Q: The target is a TetR-family transcriptional regulator from Pseudonocardia, possibly just one domain of it, and the binder is a 64-residue minibinder.

Target: MARKRGERVRAILATAADLLGERGYAGVNLEDVAERLDVTKGSLYYYFASKDELVTAAIEALGAEWTDRLEALPAHGPPTERLRALLREHIRIAVREHPAALRLFLVPDEWPEPQRDRIKALRHRHDAVFRAVVEEGARTGEFAVVAVDPTLQVLHAGMSQAPLWVRTDREIEQLTETLLKLVAATA

Starting binder: DDFFFYLSEEQKERFREEIREAMERGDSEEALLLLVVLAAAEVGSKAVAEYARAFIKKLKERSR

This is the structural model for those sequences.
Amino acid sequence: MARKRGERVRAILATAADLLGERGYAGVNLEDVAERLDVTKGSLYYYFASKDELVTAAIEALGAEWTDRLEALPAHGPPTERLRALLREHIRIAVREHPAALRLFLVPDEWPEPQRDRIKALRHRHDAVFRAVVEEGARTGEFAVVAVDPTLQVLHAGMSQAPLWVRTDREIEQLTETLLKLVAATA
Amino acid sequence: DDFFFYLSEEQKERFREEIREAMERGDSEEALLLLVVLAAAEVGSKAVAEYARAFIKKLKERSR
């Protein structure tokens, strides 16, 4: 019983996230979500009182779930192996589960103004998982990193492109290994 | 310094196709170079564009 309600809420939130990725915040309304799910707008109001509440809940739920999965990955071993695991899992989630949602972390101006700080905090928590490994690799000399922030932005942008062309597990692995070279390629 | 990477949506699609092809043939340096350019265009910030240009330059210097 509770599992079915949780599944319905997750479906609504996933649909909202897909529309946000396709059209941006301004292009989404509750009628579009209802139409895509083949439900009434009234049904959505039972769960969410406004577009802002729906959108914020969708991104908070997805971001928290992804961060939990990444934080649960083994935190020991060489920085390269830890970064590989993070990249692979992030790309897999983007390709298999939530392809449009990754764009939401890279384009903060599309967030609702009142919720922008909350979404930034969520992105900061998510980013911190990658940042910790990249910084450690830089400190130990395992990674050649000139500037941590741009490096992370390129890694995240590269991962967010995956749903547009990556289809197979082999391609997930290939992209993972290609992105790892960003921290290994040094002059 | 004043340059941003500017790609139309059609150009971004072409970059994605080229990245996939480069990866399939094992050309990881070409794939990475294209990925860095595409990522810089997608982010659209001066800081990332400067990083991308410096990275590409250092990659070419290492290959000499």

Where do they meet?

A: On a mostly helical surface near the target's C-terminus, which includes Val154, Gln161, Trp165 and Lys181. All three binder helices touch it. The structures and outcomes here are computed, and no experiment confirms them.

Q: Each step alters the template, the best design so far. What does R16S do in the binder's first helix?

A: It ranks far worse. Arg16 hydrogen-bonds to the target's Gln161 and lies against Leu164 and Trp165. Serine keeps only the Trp165 contact, probably because it is too short to reach the others. A new hydrogen bond from binder Ser28 to target Lys181 does not compensate.

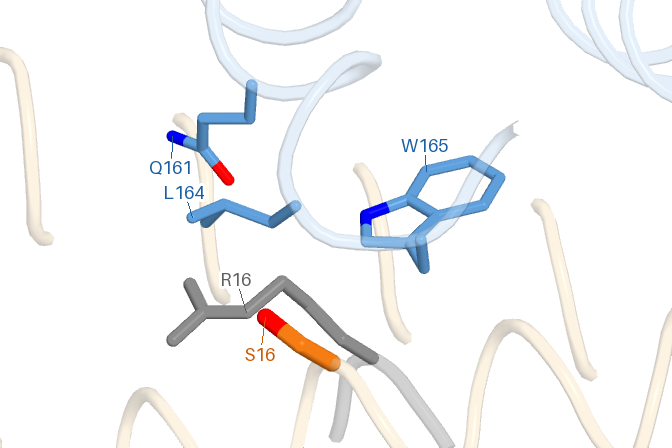
R16S near Gln161, Leu164 and Trp165, with the old side chain gray, the new one orange and target residues blue. In every panel, a dashed line is a polar contact in that particular model; the discussion ignores those that don't recur across predictions.

Q: What about E24L, L38Q and R62K together?

A: The result is a much poorer predicted binder. In the first helix, Leu24 replaces a like-charge pairing with the target's Glu171 by simple packing. In the second, Gln38 touches target Gln161 as leucine did, and in the third, neither residue at 62 has a steady partner. Binder Arg16 loses its hydrogen bond to Gln161, which may matter, but no single substitution can be blamed.

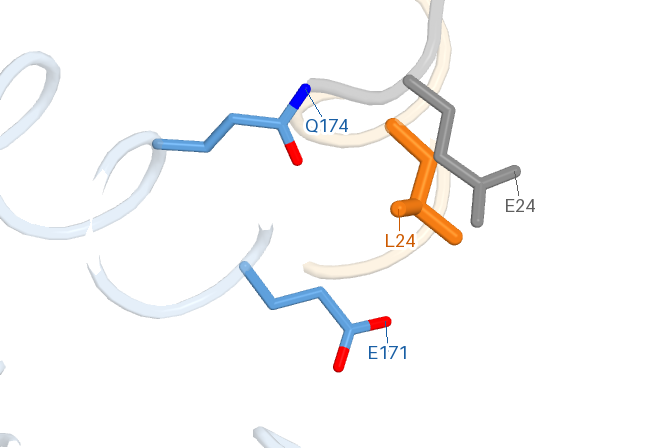
E24L beside the target's Glu171 and Gln174.

Q: And V43S, in the second helix?

A: That is predicted to impair binding. Val43 grazes the target's Gln153 and Ala157, whereas serine grazes only Gln153, and binder Leu38 comes away from Gln161. Valine's small nonpolar bulk may help seat this helix.

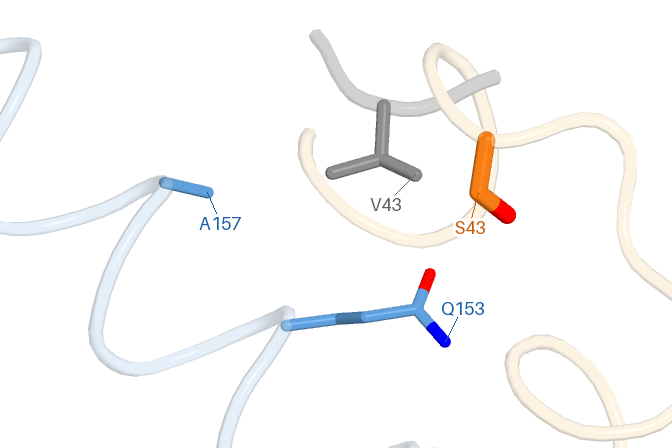
V43S with the target's Gln153 and Ala157.

Q: What happens with phenylalanine there, V43F?

A: It ranks far worse. The binder cannot be placed reliably, so there are no new contacts to interpret. The ring may be too large for the space valine occupies.

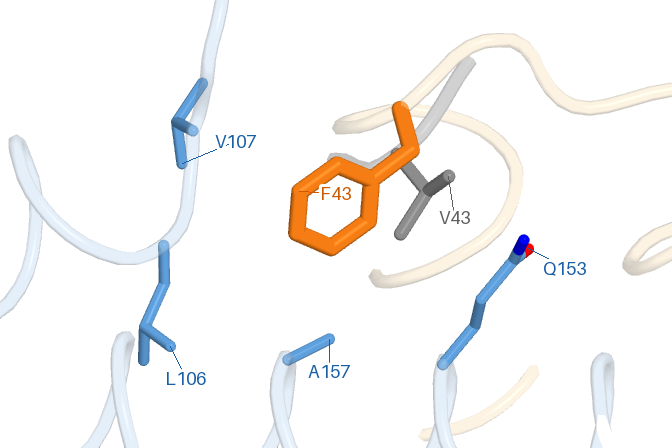
V43F with the target's Leu106, Val107, Gln153 and Ala157.

Q: How does E29D fare, earlier in that helix?

A: It is expected to enhance affinity. Glu29 has no steady target partner, but Asp29 forms a salt bridge with the target's Lys181. The shorter side chain plausibly holds the same negative charge in a better position. Binder Ser28 also gains a hydrogen bond to that lysine, while binder Arg62 now brings a like charge near it. E29D joins the template.

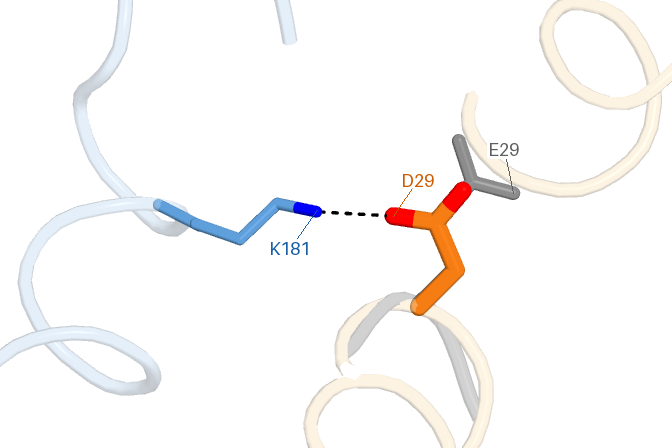
E29D beside the target's Lys181.

Q: What does M23T do in the first helix?

A: It makes a poorer predicted binder. Met23 nestles against the target's Trp165, Gln174 and Leu175, and its backbone hydrogen-bonds to Gln174. Threonine keeps only the packing against Gln174, and binder Ser28 stops packing against Lys181. This spot seems to suit a long, flexible, nonpolar side chain.

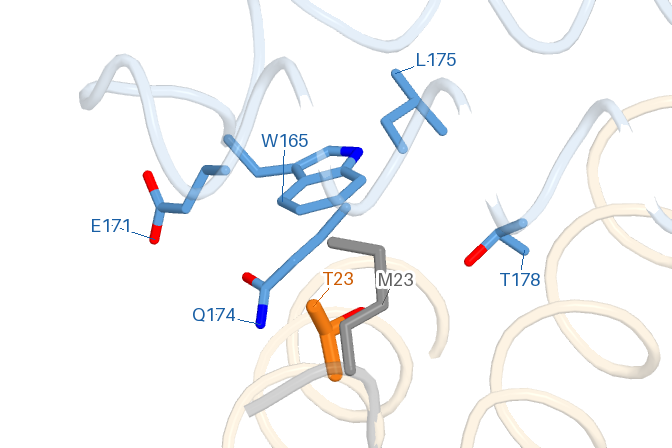
M23T with the target's Trp165, Gln174 and Leu175.

Q: How do A39L, E42S and R62T do as a set?

A: They rank worse. In the second helix, Leu39 extends alanine's contact with target Val154 to Ala157 and Gly158, and Ser42 hydrogen-bonds to Gln161 where glutamate packed against it. Thr62 loses arginine's contact with target Ala187 and its proximity to Lys181. Elsewhere, binder Arg16 loses its hydrogen bond to Gln161, Leu38 leaves that same residue, and Met23 leaves Leu175. Local gains thus come with wider losses, and each substitution's share is unknown.

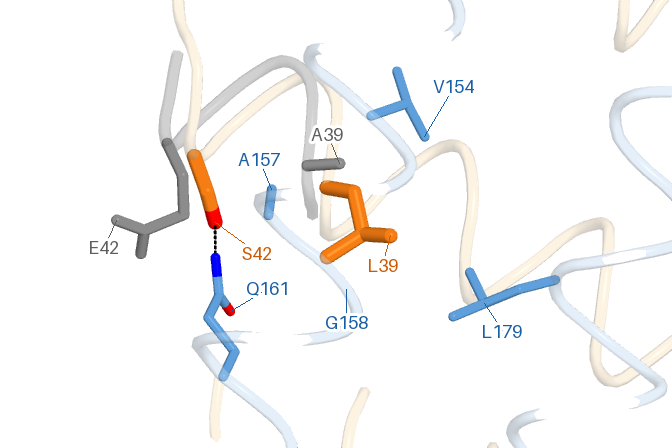
A39L and E42S with the target's Val154, Ala157, Gly158 and Gln161.

Q: What about L38I by itself?

A: The ranking is essentially unchanged. Isoleucine rests against the target's Gln161 just as leucine does, suggesting that either shape serves. The template keeps Leu38.

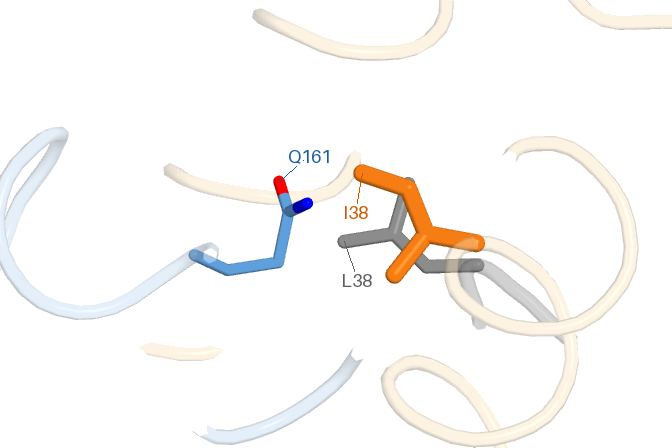
L38I beside the target's Gln161.

Q: And A47V, in the third helix?

A: Predicted binding stays about level. Both alanine and valine only brush the target's Pro150, so the added bulk seems to find little to do. Binder Tyr51 gains a hydrogen bond to target Thr151 without evident benefit. Ala47 stays.

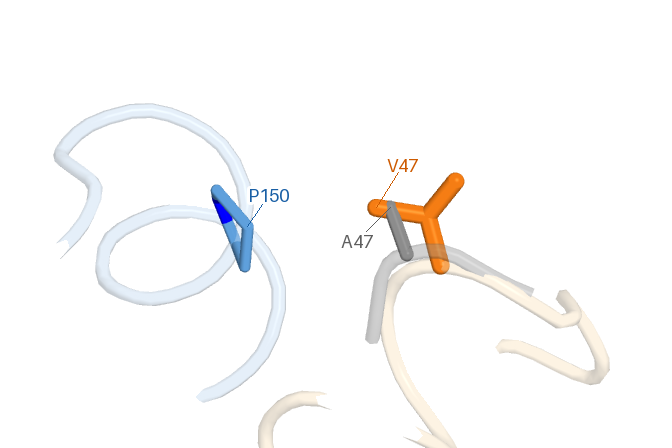
A47V beside the target's Pro150.

Q: What does R16L do?

A: It is expected to reduce affinity sharply. Leucine preserves the packing against the target's Leu164 and Trp165 but cannot hydrogen-bond to Gln161, and binder Ser28 loses its packing against Lys181. Since serine and leucine both forfeit the Gln161 bond, arginine's polar tip probably matters in addition to its long stalk.

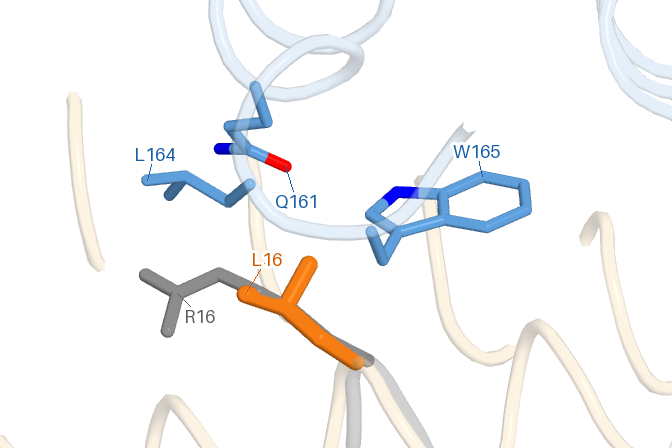
R16L with the target's Gln161, Leu164 and Trp165.

Q: How about L35F, in the second helix?

A: This step ranks far worse. Leu35 sits against the target's Leu175 and Thr178. Phenylalanine keeps Leu175, gives up Thr178 and reaches Gly158 and Trp165, while binder Arg62 moves away from Lys181. The rigid ring may fit this space less well, despite its wider reach.

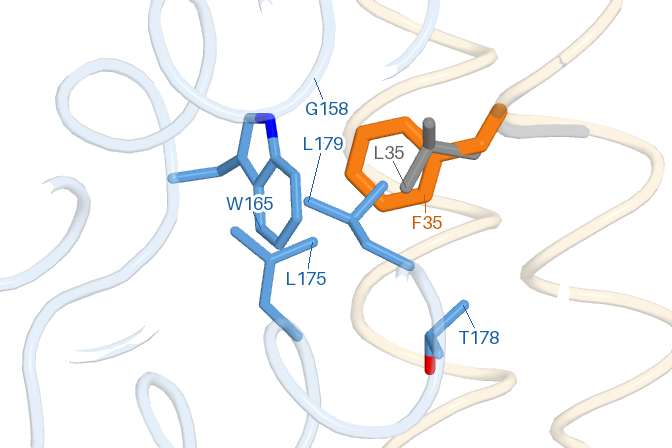
L35F with the target's Gly158, Trp165, Leu175 and Thr178.

Q: And R62M, near the binder's end?

A: It is predicted to impair binding. Methionine removes the like-charge pairing with the target's Lys181 and touches Thr186 instead of Ala187, while binder Tyr51 gains a hydrogen bond to Thr151. These changes look harmless or helpful, so the contacts leave the decline unexplained.

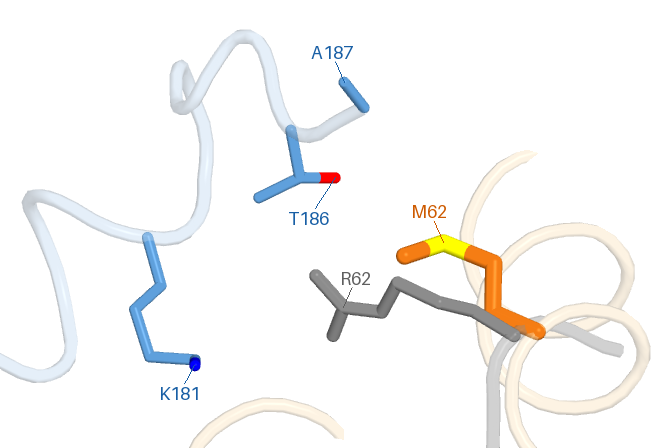
R62M with the target's Lys181, Thr186 and Ala187.

Q: What comes of A47M, Y51V and F55H, all in the third helix?

A: A far poorer predicted binder, with no dependable placement on the target. In the template, Ala47 skims the target's Pro150, Tyr51 covers Pro150, Val154 and Leu182, and Phe55 also meets Leu182. Shrinking one aromatic residue and making the other more polar could undo this hydrophobic patch, though Met47 may contribute too.

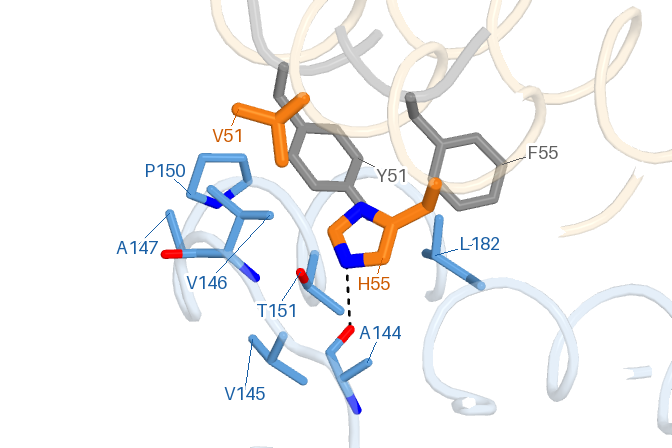
Y51V and F55H with the target's Pro150, Thr151 and Leu182.

Q: What about E18A, E24H and Y51F?

A: Together they are predicted to improve binding. Position 18, in the first helix, has no steady target contact before or after. His24 packs against and hydrogen-bonds to the target's Glu171, replacing a likely repulsion between glutamates. Phe51 keeps tyrosine's contacts with Pro150, Val154 and Leu182 and adds packing against Thr151, so the hydroxyl appears dispensable. The credit cannot be divided, and all three enter the template.

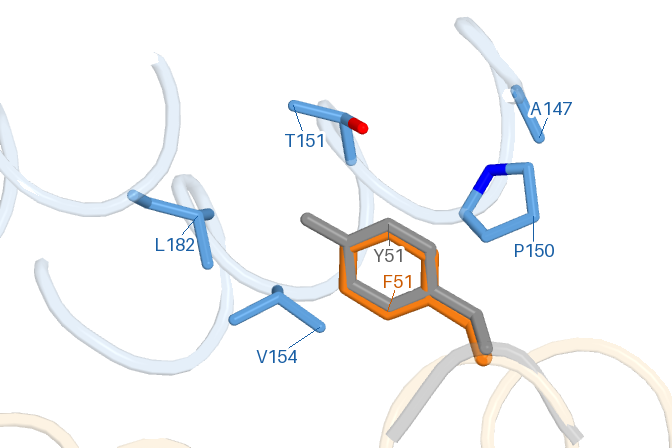
Y51F with the target's Pro150, Thr151, Val154 and Leu182.

Q: How does M23V fare?

A: It ranks far worse. Valine retains the contacts with the target's Trp165 and Gln174, including the backbone hydrogen bond, but misses Leu175. Binder Leu35 also loses target Leu179, and binder Glu42 stops packing against Gln161. Like threonine, valine is short and branched near the backbone, which suggests that methionine's reach matters.

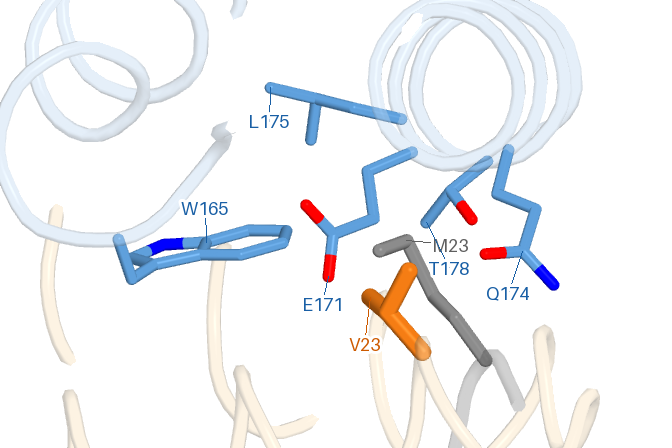
M23V with the target's Trp165, Gln174 and Leu175.

Q: Which design is best overall?

A: The template carrying E18A, E24H, E29D and Y51F. It ranks far better than the start, and its interface is predicted with confidence.

Its sequence: DDFFFYLSEEQKERFREAIREAMHRGDSDEALLLLVVLAAAEVGSKAVAEFARAFIKKLKERSR

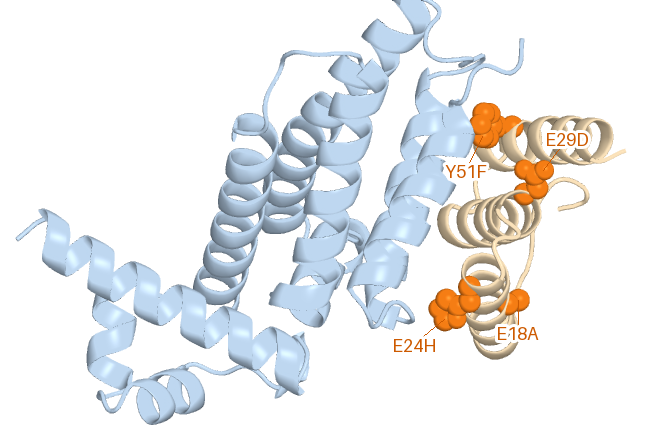
The final complex, with the target pale blue, the binder pale orange and side chains that differ from the start as orange spheres.

Q: What does this target want from a binder?

A: In the first helix, the predictions favor long side chains around the target's Trp165: Arg16, which also bonds to Gln161, and Met23, which reaches Leu175. Binder Ile19 and Arg20 complete that patch. Arg20 and His24 give target Glu171 polar partners, though histidine's benefit is not isolated.

In the second helix, they favor Asp29 opposite target Lys181, with Leu32 and Leu35 against the target's helix from Thr178 to Leu182. Position 38 takes leucine or isoleucine, and position 43 prefers valine to a smaller polar or a bulky aromatic residue.

In the third, they favor keeping aromatic rings at 51 and 55 over the nonpolar patch of target Pro150, Val154 and Leu182, on the evidence of combined substitutions, and arginine over methionine at 62.

They disfavor shortening residues 16 or 23, putting phenylalanine at 35 or 43, and gaining local contacts at the cost of established ones.